The starting design is a 69-residue helical minibinder that sits against a short helical stretch and nearby loops of its target, a D-Ala-D-Ala carboxypeptidase family metallohydrolase from Flavobacteriaceae.

Target sequence: MTQRPIDLSVFDSPDLPGSGSCMDRQLIFMLQQLEARTGYPIFQWINSGARSASHNKKVGGVSSSSHKIPTCKAVDIKAQTTFIRNHLVSVARDVGFKRIGVGRTFVHLDTDEMKSQYVAWGYPSGTPAEVNPFV

Starting design: MSPEDRELLERALAAAREYIEEKGGDVSLNRVMLYLVRRGGLKVAIEEELFKEFLRRAEEIKREVRRRR

This is the structural model for those sequences.
Amino acid sequence: MTQRPIDLSVFDSPDLPGSGSCMDRQLIFMLQQLEARTGYPIFQWINSGARSASHNKKVGGVSSSSHKIPTCKAVDIKAQTTFIRNHLVSVARDVGFKRIGVGRTFVHLDTDEMKSQYVAWGYPSGTPAEVNPFV
Amino acid sequence: MSPEDRELLERALAAAREYIEEKGGDVSLNRVMLYLVRRGGLKVAIEEELFKEFLRRAEEIKREVRRRR
């Protein structure tokens, strides 16, 4: 098992320094696997991790967002080309992610077991994912 | 496109040509891109303008190689 230290501040809600310490431990481990398998600097590509309630509202997140503190089970990874998004989605499925959102410029990954499993979706809500690894 | 990005694109296309000539013109652009990423071509994979132009020109290279068969 890898013991590489991770700077959790990359996951901070921008209005709450230190809030990234809440991040789900399983999610962090799976992101390390994603980084190892892709060779991508995943932790440098984090657009969003933990969110305060006010920040979640500000960015248009749903009230039940898996990003919200104290849930802290979601991450958005910058991915501006179809190649990067497709590659991330494929490897994310392989490392065990069961919930994958595919945006136009990012990929959302979460470990929220309270929600539907083996699903991929697009943005805005109701849009089919550009690529769906579960079909 | 900046001059620096154009130079990077041309280097990536040169590497892509080598790979396509080695593997044949039927090699997928996905495999070509994976090859490039491992050789330092990540910016071409992550930046939309470079990516689109790379794909267009790499497809031309694939057609050229296929015609030689």

The binder's N30, M33, L34 and V37 (helix 2), A45 (helix 3) and F51 (helix 4) gather around target F83. Alongside, binder L42 and I46 cover target Y40, W45 and I84, while the backbone of A45 hydrogen-bonds to target T81.

All structures and binding effects here are computed predictions, not experimental findings. Each variant is made from the best design so far, called the parent.

## E48→D

Q: Does E48→D hurt binding?

A: Yes, it is predicted to. E48, on helix 4, only grazes target Q80 and T81. Aspartate keeps the charge with less reach, yet the variant has no reliable placement on the target. Such light contacts don't explain the loss.

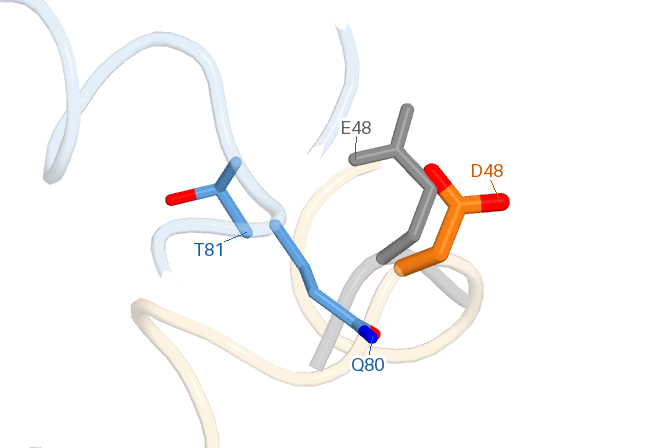
E48→D overlaid on the parent's pose near target Q80 and T81, with the old side chain gray, the new one orange and target residues blue. Dashes in these pictures mark polar contacts in a single prediction; only those that persist from model to model count as bonds in the text.

## V37→I/A45→F/E48→S

Q: How does V37→I/A45→F/E48→S affect complex formation?

A: Complex formation is predicted to be disfavored. In the parent, V37 and A45 both lie against target F83. Enlarging them may crowd that ring, but the variant's placement is uncertain and no single mutation can be blamed.

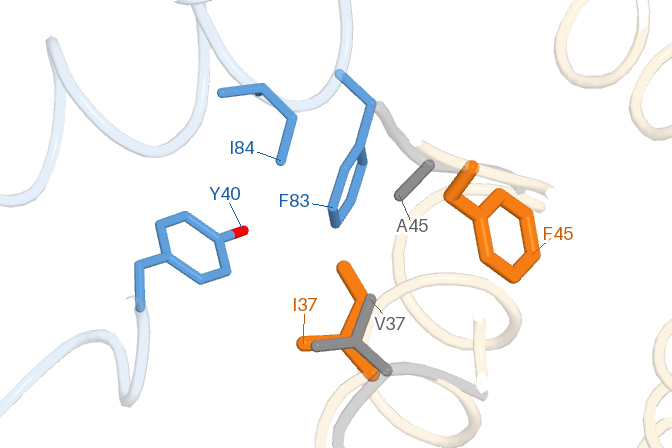
V37→I and A45→F overlaid on the parent's pose, with target Y40, F83 and I84.

## L34→F

Q: Is L34→F a downgrade from the parent?

A: Yes, a predicted downgrade. Leucine at this helix 2 position touches target F83. Phenylalanine could in principle pair with that ring, but no dependable binding arrangement emerges in this parent.

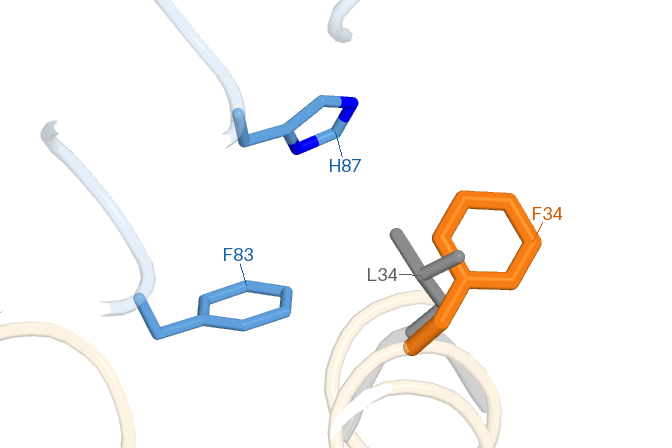
L34→F with target F83 and H87.

## L34→V

Q: Is the L34→V variant a poorer binder than the parent?

A: Yes, it is modelled as poorer, with no clear docking position. Valine is shorter and less suited to helices, so it may fail to reproduce leucine's contact with target F83.

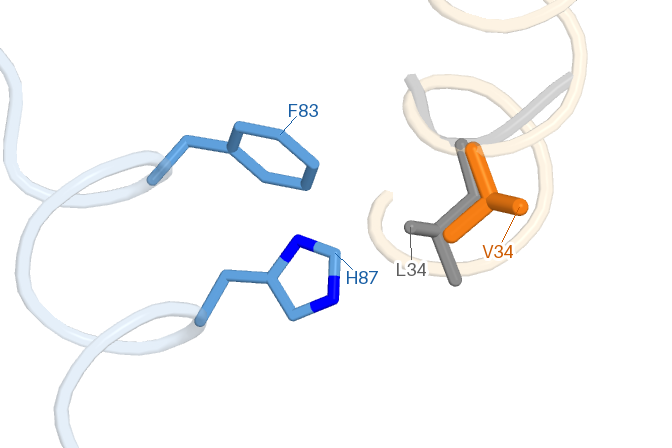
L34→V overlaid on the parent's pose, with target F83 and H87.

## L42→Q

Q: Does L42→Q hurt binding?

A: Yes, predicted binding suffers. L42, on helix 3, rests against target Y40 and W45. A polar amide is probably a poor partner for those aromatic rings, though the new contacts can't be established.

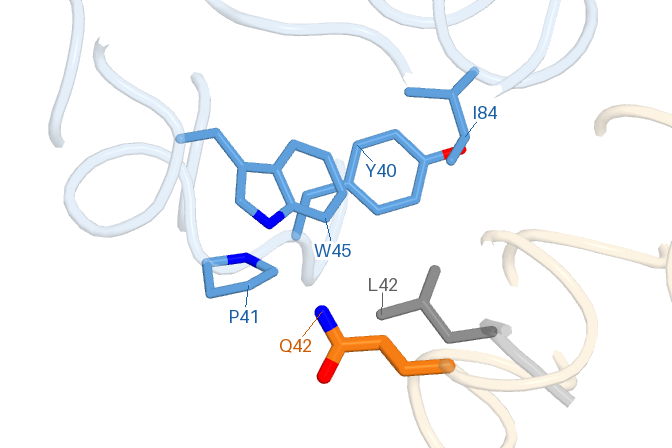
L42→Q with target Y40, P41, W45 and I84.

## N30→F

Q: What does N30→F do to complex formation?

A: It is predicted to disfavor it. N30 borders target F83, and the variant finds no settled position. A large ring may not fit where the small amide sits.

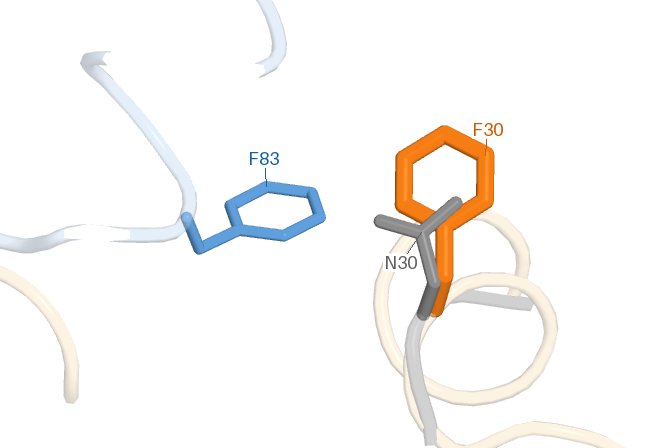
N30→F overlaid on the parent's pose, with target F83.

## M33→W

Q: Should M33→W count as a downgrade?

A: Yes, a computed downgrade. Flexible methionine can mold itself to target F83, whereas tryptophan is bulky and rigid. Crowding is plausible, but the modelled complex is too uncertain to confirm it.

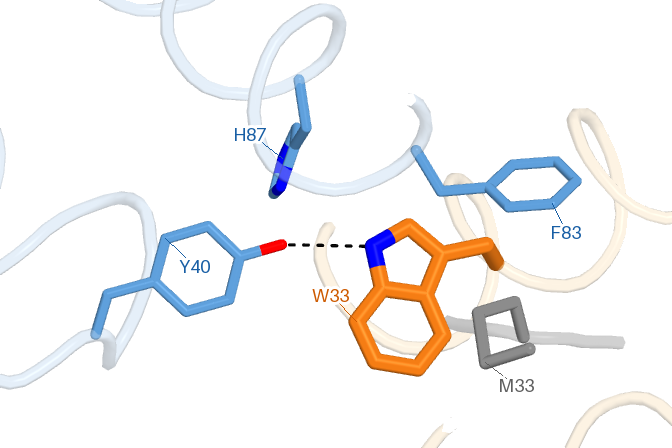
M33→W with target Y40, F83 and H87.

## L42→I

Q: Does L42→I make a poorer binder than the parent?

A: Yes, it is expected to bind less well, and its placement is unresolved. Isoleucine matches leucine in size but branches nearer the backbone, suggesting that shape matters beside target Y40 and W45.

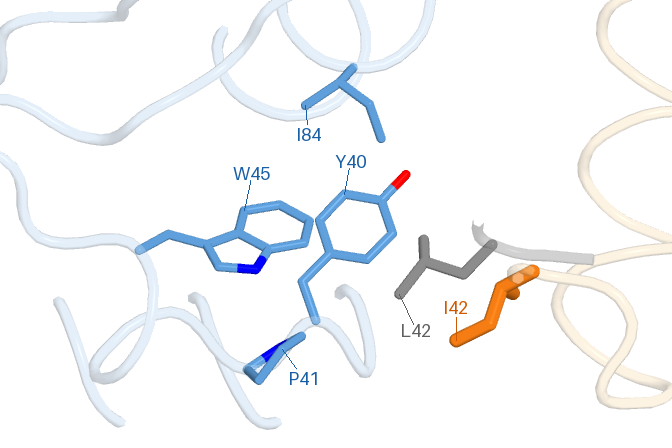
L42→I overlaid on the parent's pose, with target Y40, P41, W45 and I84.

## M33→N/L42→I/F51→I

Q: Does M33→N/L42→I/F51→I hurt binding?

A: Yes, modelled binding is worse, with no trustworthy arrangement. Two side chains touching target F83 shrink, and L42→I is already unfavorable alone. Their shares of the loss can't be separated.

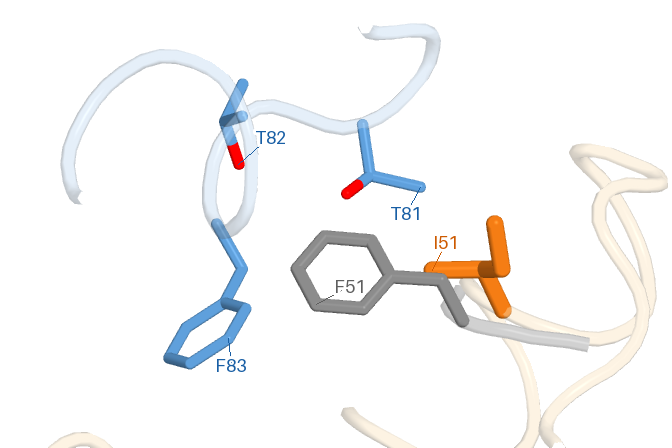
F51→I overlaid on the parent's pose, with target T81, T82 and F83.

## A45→T

Q: How does complex formation fare with A45→T?

A: It is predicted to be disfavored. A45 nestles against target F83 and I84, its backbone bonded to target T81. The variant can't be placed reliably, perhaps because threonine's branch obstructs that close approach. The starting design remains the parent.

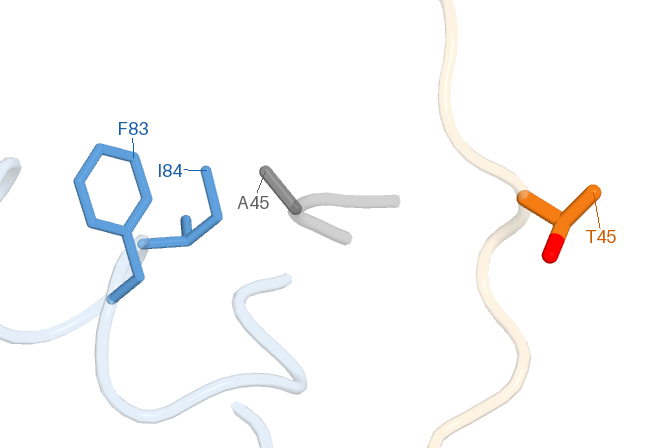
A45→T overlaid on the parent's pose, with target F83 and I84.

## G41→F/E48→D/F51→Y

Q: Is G41→F/E48→D/F51→Y a downgrade from the parent?

A: No, it is a predicted upgrade and becomes the parent. Y51 keeps the ring's contacts with target T81 and F83 and adds a hydrogen bond to the F83 backbone. Binder position 41, on helix 3, has no consistent target contact before or after, and D48 still just brushes target Q80 and T81. Tyrosine's hydroxyl is a tempting explanation, but no variant isolates it.

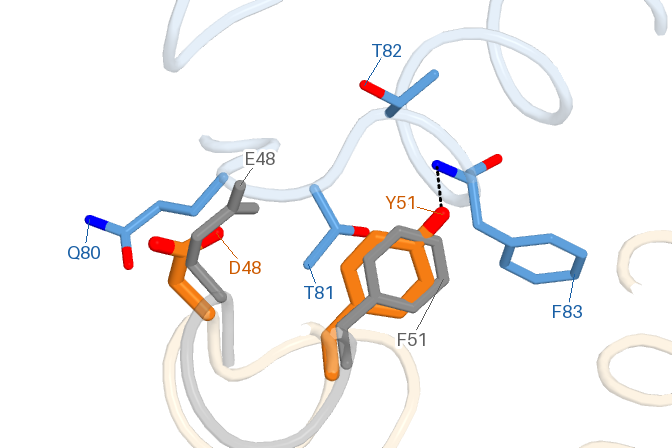
F51→Y and E48→D with target Q80, T81, T82 and F83.

## I46→L

Q: Is the I46→L variant a poorer binder than the parent?

A: No, it is modelled as about equivalent, so the parent stays. Either side chain reaches from helix 3 to target W45 and I84. Elsewhere, binder A45 regains a contact with target I84 while Y51 loses its hydrogen bond, changes that may offset each other.

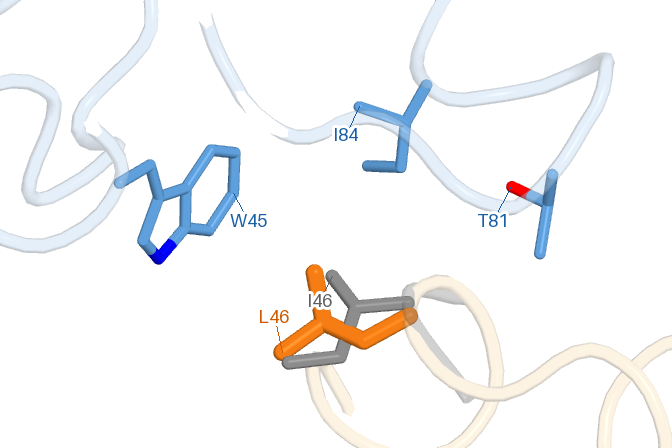
I46→L with target W45, T81 and I84.

## I46→A

Q: Does I46→A hurt binding?

A: No, it is predicted to help, and it is carried forward. Alanine still touches target W45 and I84, and binder L42 recovers a contact with W45 that the parent lacks. Since leucine makes little difference here, reduced bulk may be what lets helix 3 settle better.

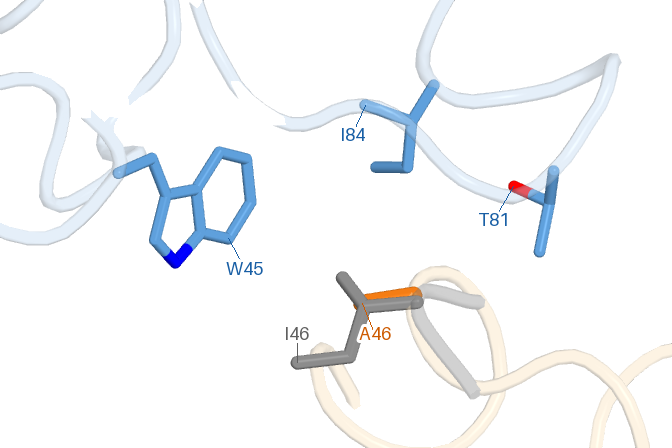
I46→A with target W45, T81 and I84.

## V37→I/L42→M/A45→G

Q: What does V37→I/L42→M/A45→G do to complex formation?

A: It is predicted to disfavor it strongly, and the parent stays. The mutations alter the partners of target F83, Y40 and W45 at once, leaving no credible placement. Glycine may also loosen helix 3, but the individual effects are unknown.

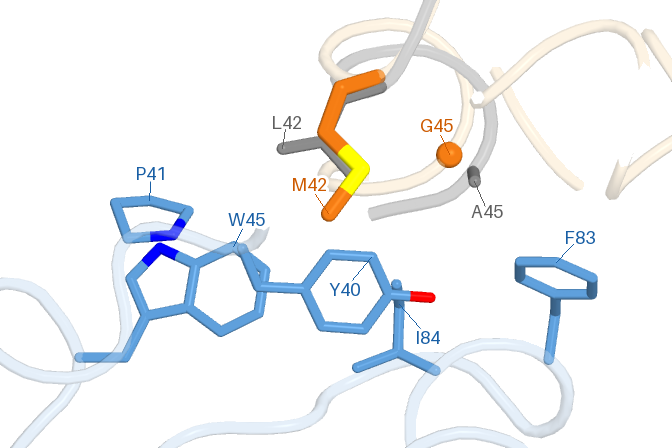
L42→M and A45→G overlaid on the parent's pose, with target Y40, P41, W45, F83 and I84.

## Y51→I

Q: Should Y51→I count as a downgrade?

A: Yes, a large predicted downgrade, so tyrosine stays. Y51 lies against target T81 and F83, and with isoleucine the complex is poorly defined. A short, branched side chain probably can't replace the ring's reach and flat surface.

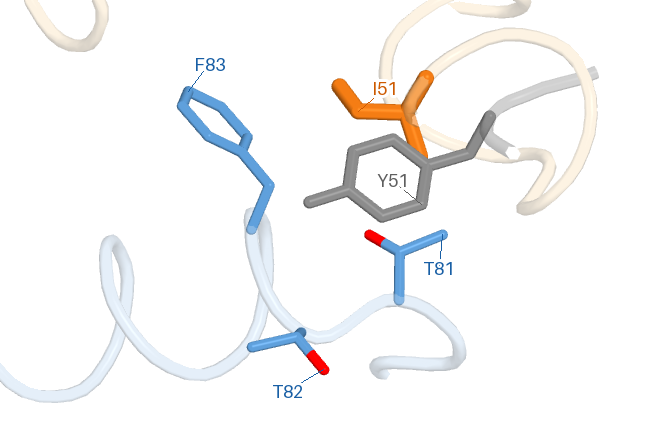
Y51→I with target T81, T82 and F83.

## L34→F on the current parent

Q: Does L34→F make a poorer binder than this parent?

A: No, it is modelled as a better binder and is kept. F34 retains the contact with target F83 and also reaches target H87, a helical turn away. The same mutation hurts the starting design, so the intervening changes presumably let the binder accommodate the ring.

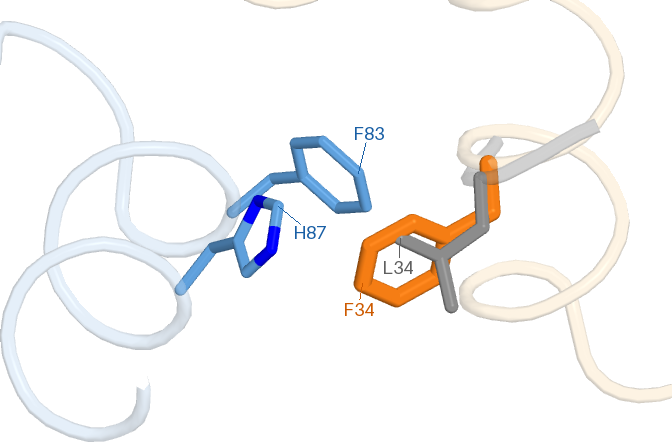
L34→F with target F83 and H87.

## The best design and what the target wants

The best design carries L34→F/G41→F/I46→A/E48→D/F51→Y. It is predicted to bind far better than the start, with a confidently modelled interface.

Final sequence: MSPEDRELLERALAAAREYIEEKGGDVSLNRVMFYLVRRGFLKVAAEDELYKEFLRRAEEIKREVRRRR

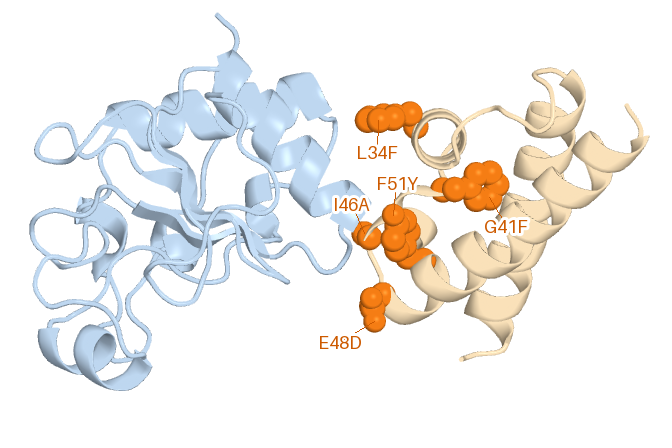
The whole final complex, with the target pale blue, the binder pale orange and side chains that differ from the start as orange spheres.

The predictions favor a close-fitting, mostly nonpolar cradle for target F83, built from binder N30, M33, F34, V37, A45 and Y51. An aromatic ring suits position 51, although tyrosine's extra hydrogen bond is not evident in the final interface. Phenylalanine at 34 extends the interface to target H87, but helps only in the later parent.

On helix 3, they favor leucine at 42 against target Y40 and W45, alanine at 45 with its backbone bonded to target T81, and alanine at 46 against target W45 and I84. Binder F41 and D48 have no demonstrated benefit of their own.

They argue against large rings at binder positions 30 and 33, valine at 34, glutamine or isoleucine at 42, added bulk at 45 and isoleucine at 51. Most of those warnings come from the starting design, and as L34→F shows, a mutation's predicted effect can reverse once other positions change.